Side-chain substitutions in a minibinder against a bacterial HIT domain protein

The target is a bacterial HIT domain-containing protein.

Target sequence: MKIVYAPWRMDYLAKDKSKDECVFCDDSACYEDKYVLFKGRYSYVKLNTFPYNCGHLLVIPSTHTKELNGLSIETGVEIMQLLSISCDILKKVYHCDAINVGLNIGKAAGAGIERHLHFHIIPRWEGDVSFYTVCSELRVVSEILDDTYNKLIGDFKKIEL

Starting binder sequence: NDDDDRALMIDVKRLPDGDTWRVTLQAARRGDPYIPEHTFDVPDADFRDGLIREGLAFLAAVQ

All structures and effects described here come from computation, and none has been measured in an experiment.

The first variant combines I10F and D11S, and its predicted affinity is much lower than that of the starting design. Both positions lie in the binder's first strand, which pairs with a strand of the target. Ile10 rests against target Val101 and shares a backbone hydrogen bond with it. Phe10 keeps these interactions and reaches target Leu83, but Ser11 loses the hydrogen bond that Asp11 makes to target Asn100. Binder Val12 also comes away from target Ile99, and binder Asp5 from target Glu67. The rigid ring, the missing hydrogen bond or both could be responsible. The starting design remains the current lead.

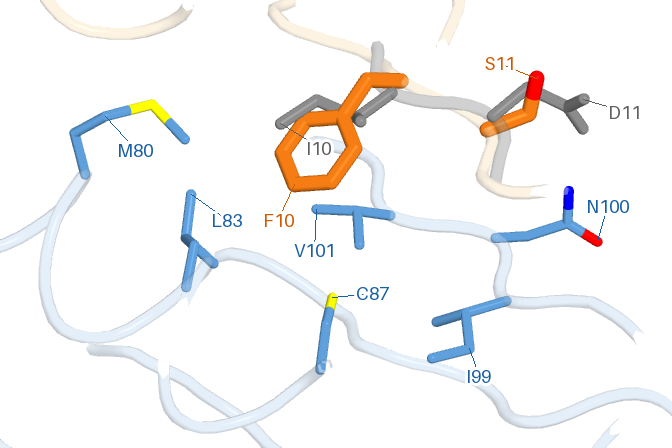
I10F and D11S near target Leu83, Asn100 and Val101, with old side chains in gray, new ones in orange and target residues in blue. Only one of the repeated predictions is pictured each time, with dashes for its possible hydrogen bonds; the text goes by what most predictions agree on, which may be fewer bonds.

The substitution F47W brings a large predicted loss. In the binder's helix, Phe47 lies against Cys87, Asp88 and Lys91 of a target helix. With tryptophan the binder cannot be placed reliably, so the new contacts are unknown. The larger indole may not fit a space that accommodates a phenyl ring.

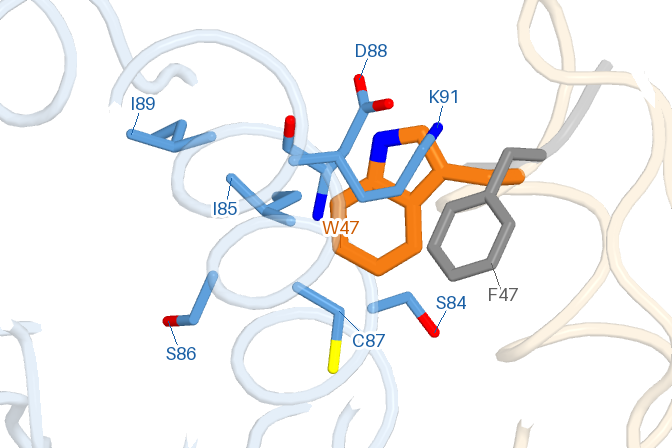
F47W overlaid on the earlier design's pose, near target Cys87, Asp88 and Lys91.

With V12T, predicted affinity again falls far below the current lead. Binder Val12 forms a backbone hydrogen bond with target Ile99 and nestles against that residue, whereas the threonine variant has no dependable binding geometry. Threonine has nearly the shape of valine but replaces a methyl group with a hydroxyl, so the likely cost is a polar group in a hydrophobic contact.

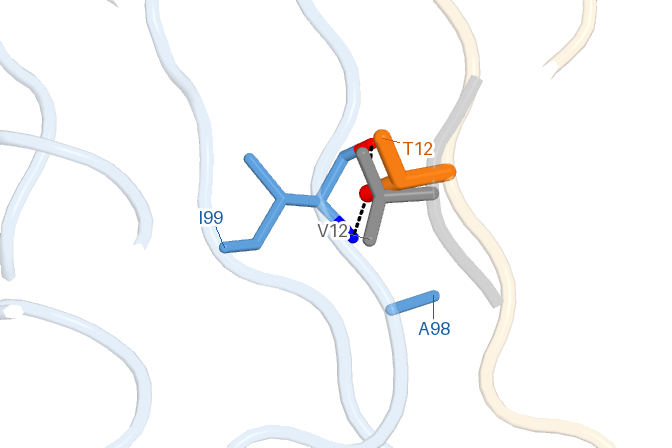
V12T beside target Ala98 and Ile99.

L51R also produces a large predicted loss. Leu51, one helical turn from Phe47 in the binder, covers target Ser84. The placement of the arginine variant is too uncertain to show what replaces this contact, although a long, charged side chain is plausibly hard to accommodate between closely apposed helices. None of these substitutions is kept.

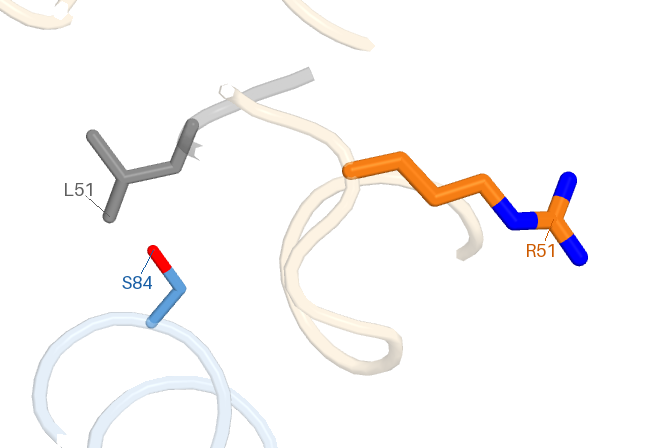
L51R superimposed on the earlier design's pose, next to target Ser84.

Pairing R14Y with G55N gives much lower predicted affinity and an unreliable model of the complex. Binder Arg14 secures one end of the paired strands through a salt bridge and a backbone hydrogen bond to target Asp97, along with a hydrogen bond to the backbone of target Cys96. Tyrosine cannot supply the positive charge. In the binder's helix, Gly55 only grazes target Met80, and asparagine would add polar bulk there. Either substitution could account for the result, and both are discarded.

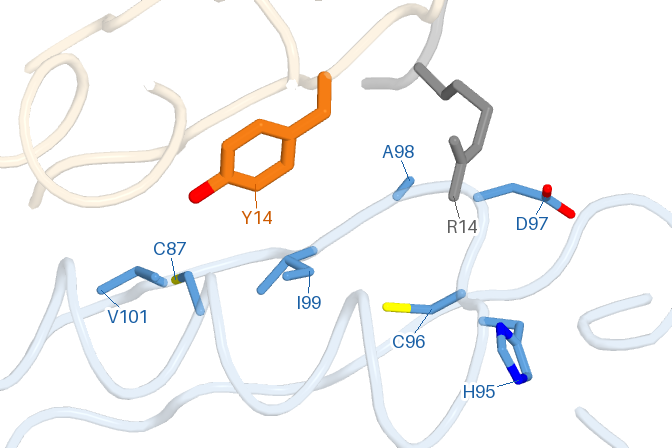
R14Y, laid over the earlier design's pose, near target Cys96 and Asp97.

K13R yields a predicted gain. In the binder's first strand, both lysine and arginine make only marginal contact with target Asp97 and Ala98, so the contacts do not explain the improvement. Arginine retains the positive charge and spreads it over a broader group, which may suit the acidic neighbor. This variant becomes the current lead.

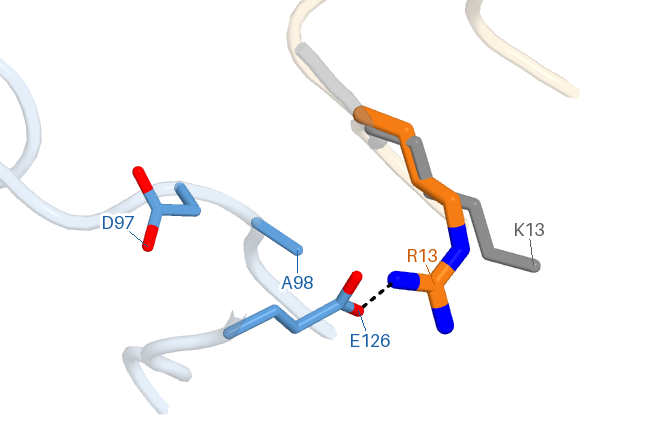
K13R with target Asp97, Ala98 and Glu126.

Predicted affinity is higher again when D44Q and I52V are added together. Asp44, in a binder loop, forms a salt bridge with target Lys91 but sits close to the like charge of target Asp88. Neutral Gln44, whose amide can both donate and accept, hydrogen bonds to both residues. In the binder's helix, Ile52 contacts target Gln81 and Ser84, while the smaller Val52 contacts Met80 and Gln81. A backbone hydrogen bond to target Ser84 now comes from binder Arg48 instead of position 52, and binder Leu8 loses touch with target Phe119. Relief of charge repulsion is a reasonable explanation, but neither substitution is tested alone. Both are carried forward in the current lead.

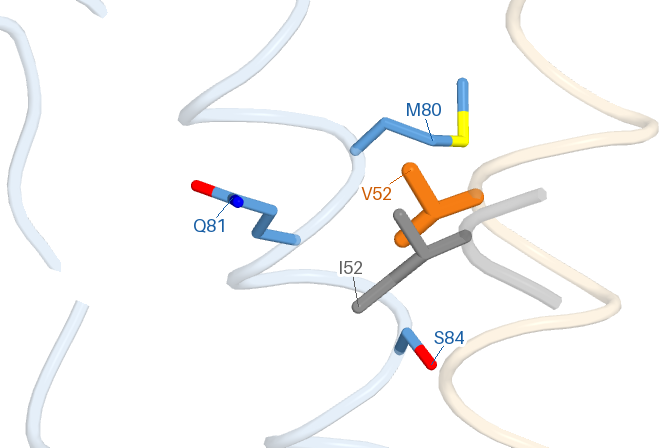
I52V beside target Met80, Gln81 and Ser84.

A large predicted loss follows F47G. In the current lead, binder Phe47 spans target Ser84, Cys87 and Lys91, and without it no trustworthy arrangement of the complex emerges. Glycine removes the whole contact surface of the ring and tends to destabilize helices, and either effect could matter.

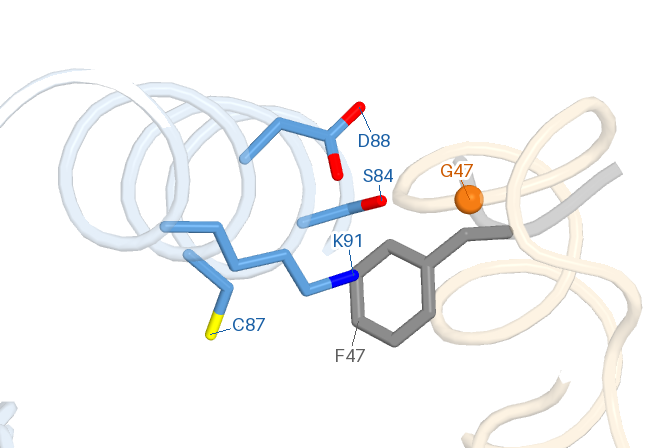
F47G placed on the earlier design's pose, with target Ser84, Cys87, Asp88 and Lys91.

M9L leaves predicted affinity essentially unchanged. Met9, in the binder's first strand, leans on target Ile3. Leu9 gives this up and merely brushes target Val101, Gly102, Ile105 and Phe131, while binder Leu59 gains contact with target Met80. The Ile3 contact therefore seems dispensable, or easily offset. The current lead keeps methionine.

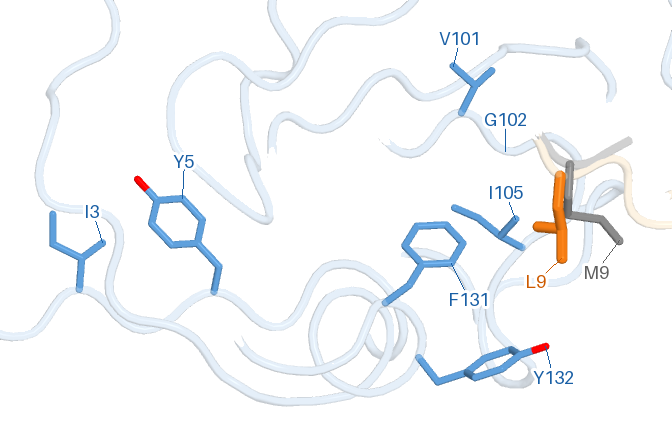
M9L among target Ile3, Val101, Gly102, Ile105 and Phe131.

For F47I, predicted affinity is far lower than for the current lead. The contacts of binder Phe47 with target Ser84, Cys87 and Lys91 give way to a complex whose geometry is uncertain. Isoleucine is hydrophobic, but it is shorter and branches close to the backbone. Together with the tryptophan and glycine variants, this suggests that the site needs the size and flat shape of a phenyl ring.

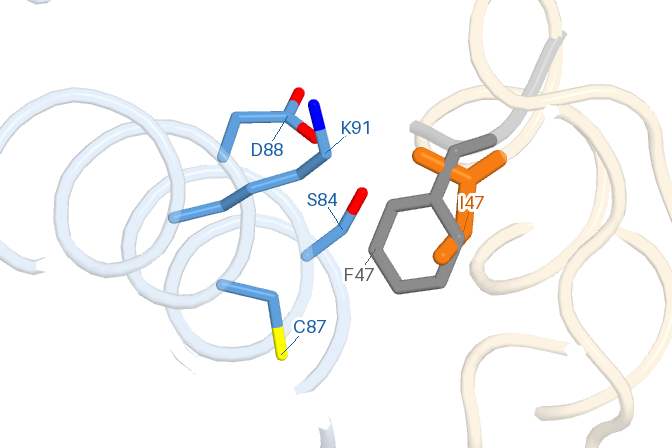
F47I near target Ser84, Cys87, Asp88 and Lys91.

The substitution V12I gives a predicted gain. Binder Ile12 preserves both the backbone hydrogen bond and the nonpolar contact that valine makes with target Ile99. Elsewhere, binder Leu8 now meets target Ile105 and binder Leu51 meets target Met80, although the backbone hydrogen bond between binder Arg48 and target Ser84 disappears. Isoleucine keeps the branching that suits a strand and adds one carbon, probably filling the space more completely. The contrast with threonine supports a preference for hydrophobic side chains here. Ile12 joins the current lead.

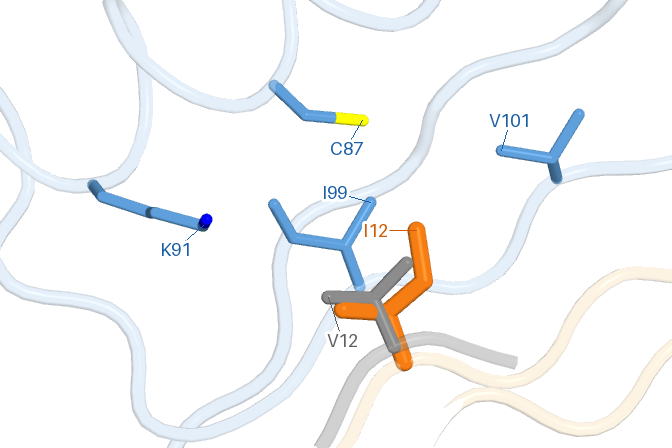
V12I with target Cys87, Lys91, Ile99 and Val101.

Together, A7Y and I10V cause a large predicted loss. Binder Ala7 is in slight contact with target Leu103 and Asn104, and the much larger Tyr7 only skims Leu103. Binder Val10 retains the backbone hydrogen bond and side-chain contact of Ile10 with target Val101. Farther away, binder Leu8 separates from target Ile105, and binder Phe47 and Arg48 no longer press against target Ser84, though Arg48 regains its backbone hydrogen bond there. Added bulk at position 7 or reduced bulk at position 10 may loosen the fit, but their effects cannot be separated.

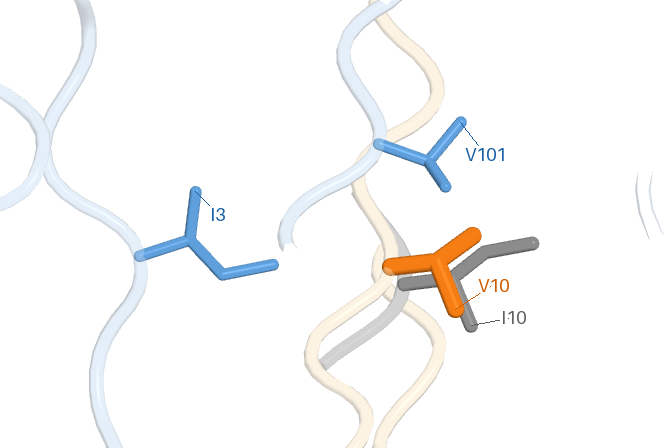
I10V near target Ile3 and Val101.

The variant carrying R6Y and F47H has much lower predicted affinity. In the current lead, binder Arg6 forms a salt bridge with target Glu67, and it lies along target Ile105 and shares a backbone hydrogen bond with it. Tyr6 exchanges all this for contact with target Leu68. Binder His47 hydrogen bonds to target Ser84 and Asp88 but lacks the phenyl ring's contacts with Cys87 and Lys91. The binder moves on the target: its Leu51 reaches target Leu83, while its Leu8, Ile12 and Arg14 lose their respective interactions with target Ile105, Ile99 and the Cys96 backbone. The new hydrogen bonds apparently do not make up for these losses, though neither substitution can be blamed alone. The current lead stands.

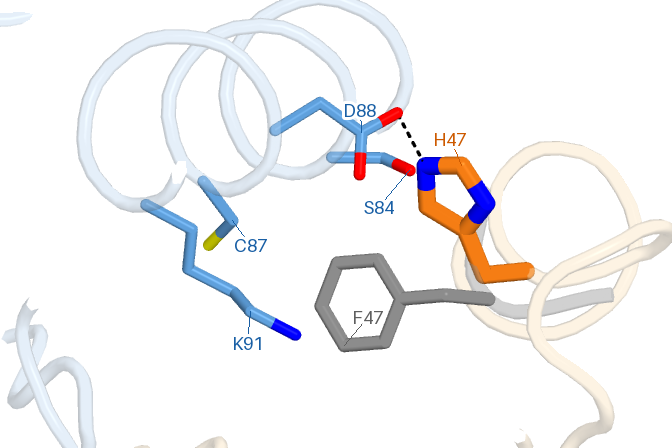
F47H facing target Ser84, Cys87, Asp88 and Lys91.

L51I makes no appreciable difference to predicted affinity. Binder Leu51 touches target Met80 and Ser84, and Ile51 keeps only Ser84. Set beside the arginine variant, this suggests that a moderately sized nonpolar side chain matters more here than its exact branching. Leucine is retained.

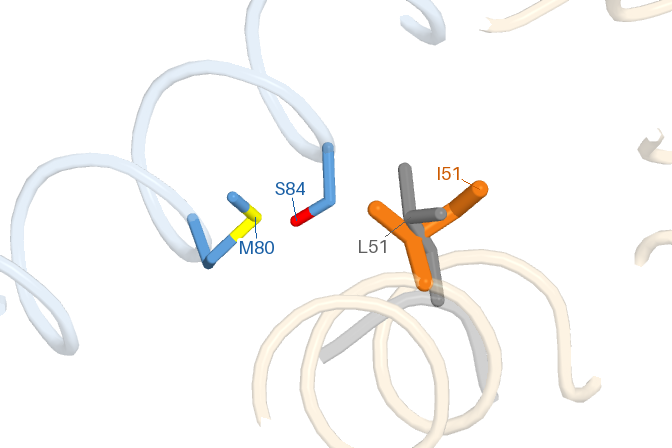
L51I next to target Met80 and Ser84.

With I10M, predicted affinity stays about level with the current lead. Binder Met10 maintains the interactions of isoleucine with target Val101 and extends to target Met80 and Leu83. The binder settles in a different position, bringing its Met9 against target Val4 and its Ile12 and Trp21 against target Cys87. In exchange, binder Leu8 leaves target Ile105, binder Ile12 draws back from target Ile99, and binder Arg14 loses its hydrogen bond to target Cys96. These changes seem to cancel, and Ile10 stays.

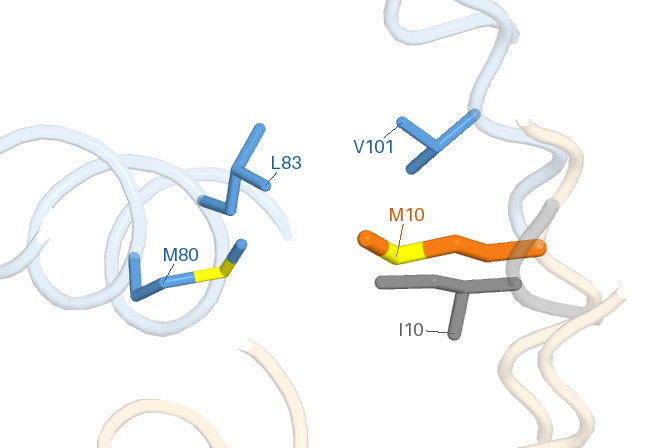
I10M with target Met80, Leu83 and Val101.

D5E likewise brings neither a predicted gain nor a loss. Asp5, in the loop before the binder's first strand, lightly contacts target Ile105, Gly106 and Lys107. The longer Glu5 lies against target Lys107 and Ala108 without forming a salt bridge, and binder Leu8 loses contact with target Ile105. Extra reach at this edge appears to offer little, and the substitution is not adopted.

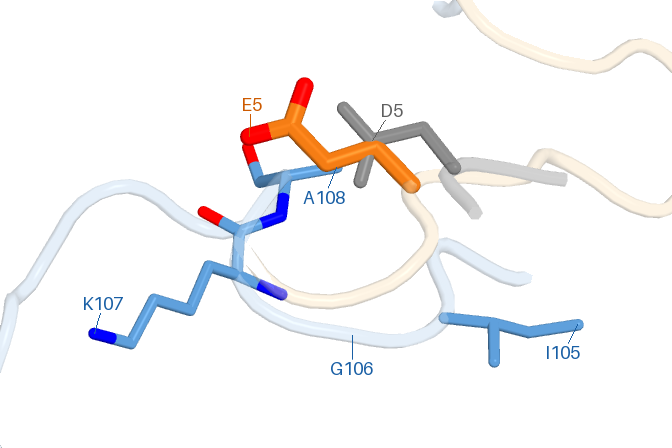
D5E near target Ile105, Gly106, Lys107 and Ala108.

The best design overall carries V12I, K13R, D44Q and I52V. Its interface is modelled with confidence, and its predicted affinity is much higher than that of the starting design.

Final binder sequence: NDDDDRALMIDIRRLPDGDTWRVTLQAARRGDPYIPEHTFDVPQADFRDGLVREGLAFLAAVQ

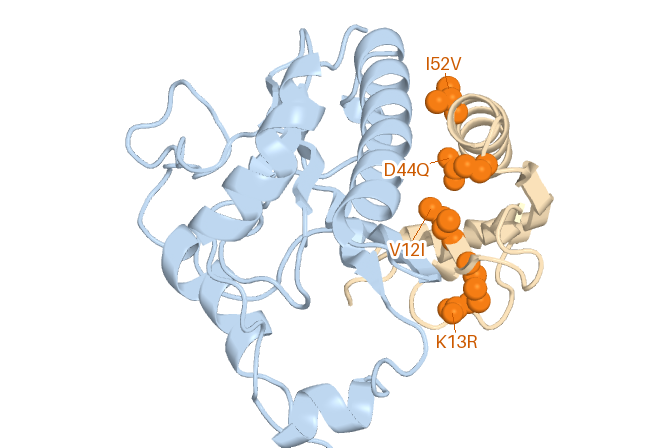
The whole final complex, with the target in pale blue, the binder in pale orange and side chains that differ from the start as orange spheres.

For this target, the predictions favor a binder that pairs a strand with the target's strand and lays a helix along the neighboring helix. Binder positions 6, 8, 10, 12 and 14 make backbone hydrogen bonds to target Ile105, Leu103, Val101, Ile99 and Asp97, respectively. The middle of this strand favors hydrophobic side chains: leucine at 8, isoleucine or methionine at 10, and isoleucine at 12. Arginine is preferred to lysine at 13, where it rests on target Ala98. Binder Arg6, Asp11 and Arg14 supply polar links to target Glu67, Asn100 and the Cys96 backbone and appear worth keeping, although each was replaced only alongside another residue.

On the helical side, the predictions favor phenylalanine at binder position 47, against target Ser84, Cys87, Asp88 and Lys91, and leucine or isoleucine at 51. Binder Val52 and Leu56 cover the patch around target Met80, and binder Arg48 forms a salt bridge with target Asp88. A neutral amide at 44, introduced together with Val52, appears well matched to the adjacent opposite charges of target Asp88 and Lys91. Positions 5 and 9 tolerate conservative changes. The clearest things to avoid are a polar side chain at 12, a bulky charged one at 51, and a larger, smaller or aliphatic replacement for the ring of Phe47.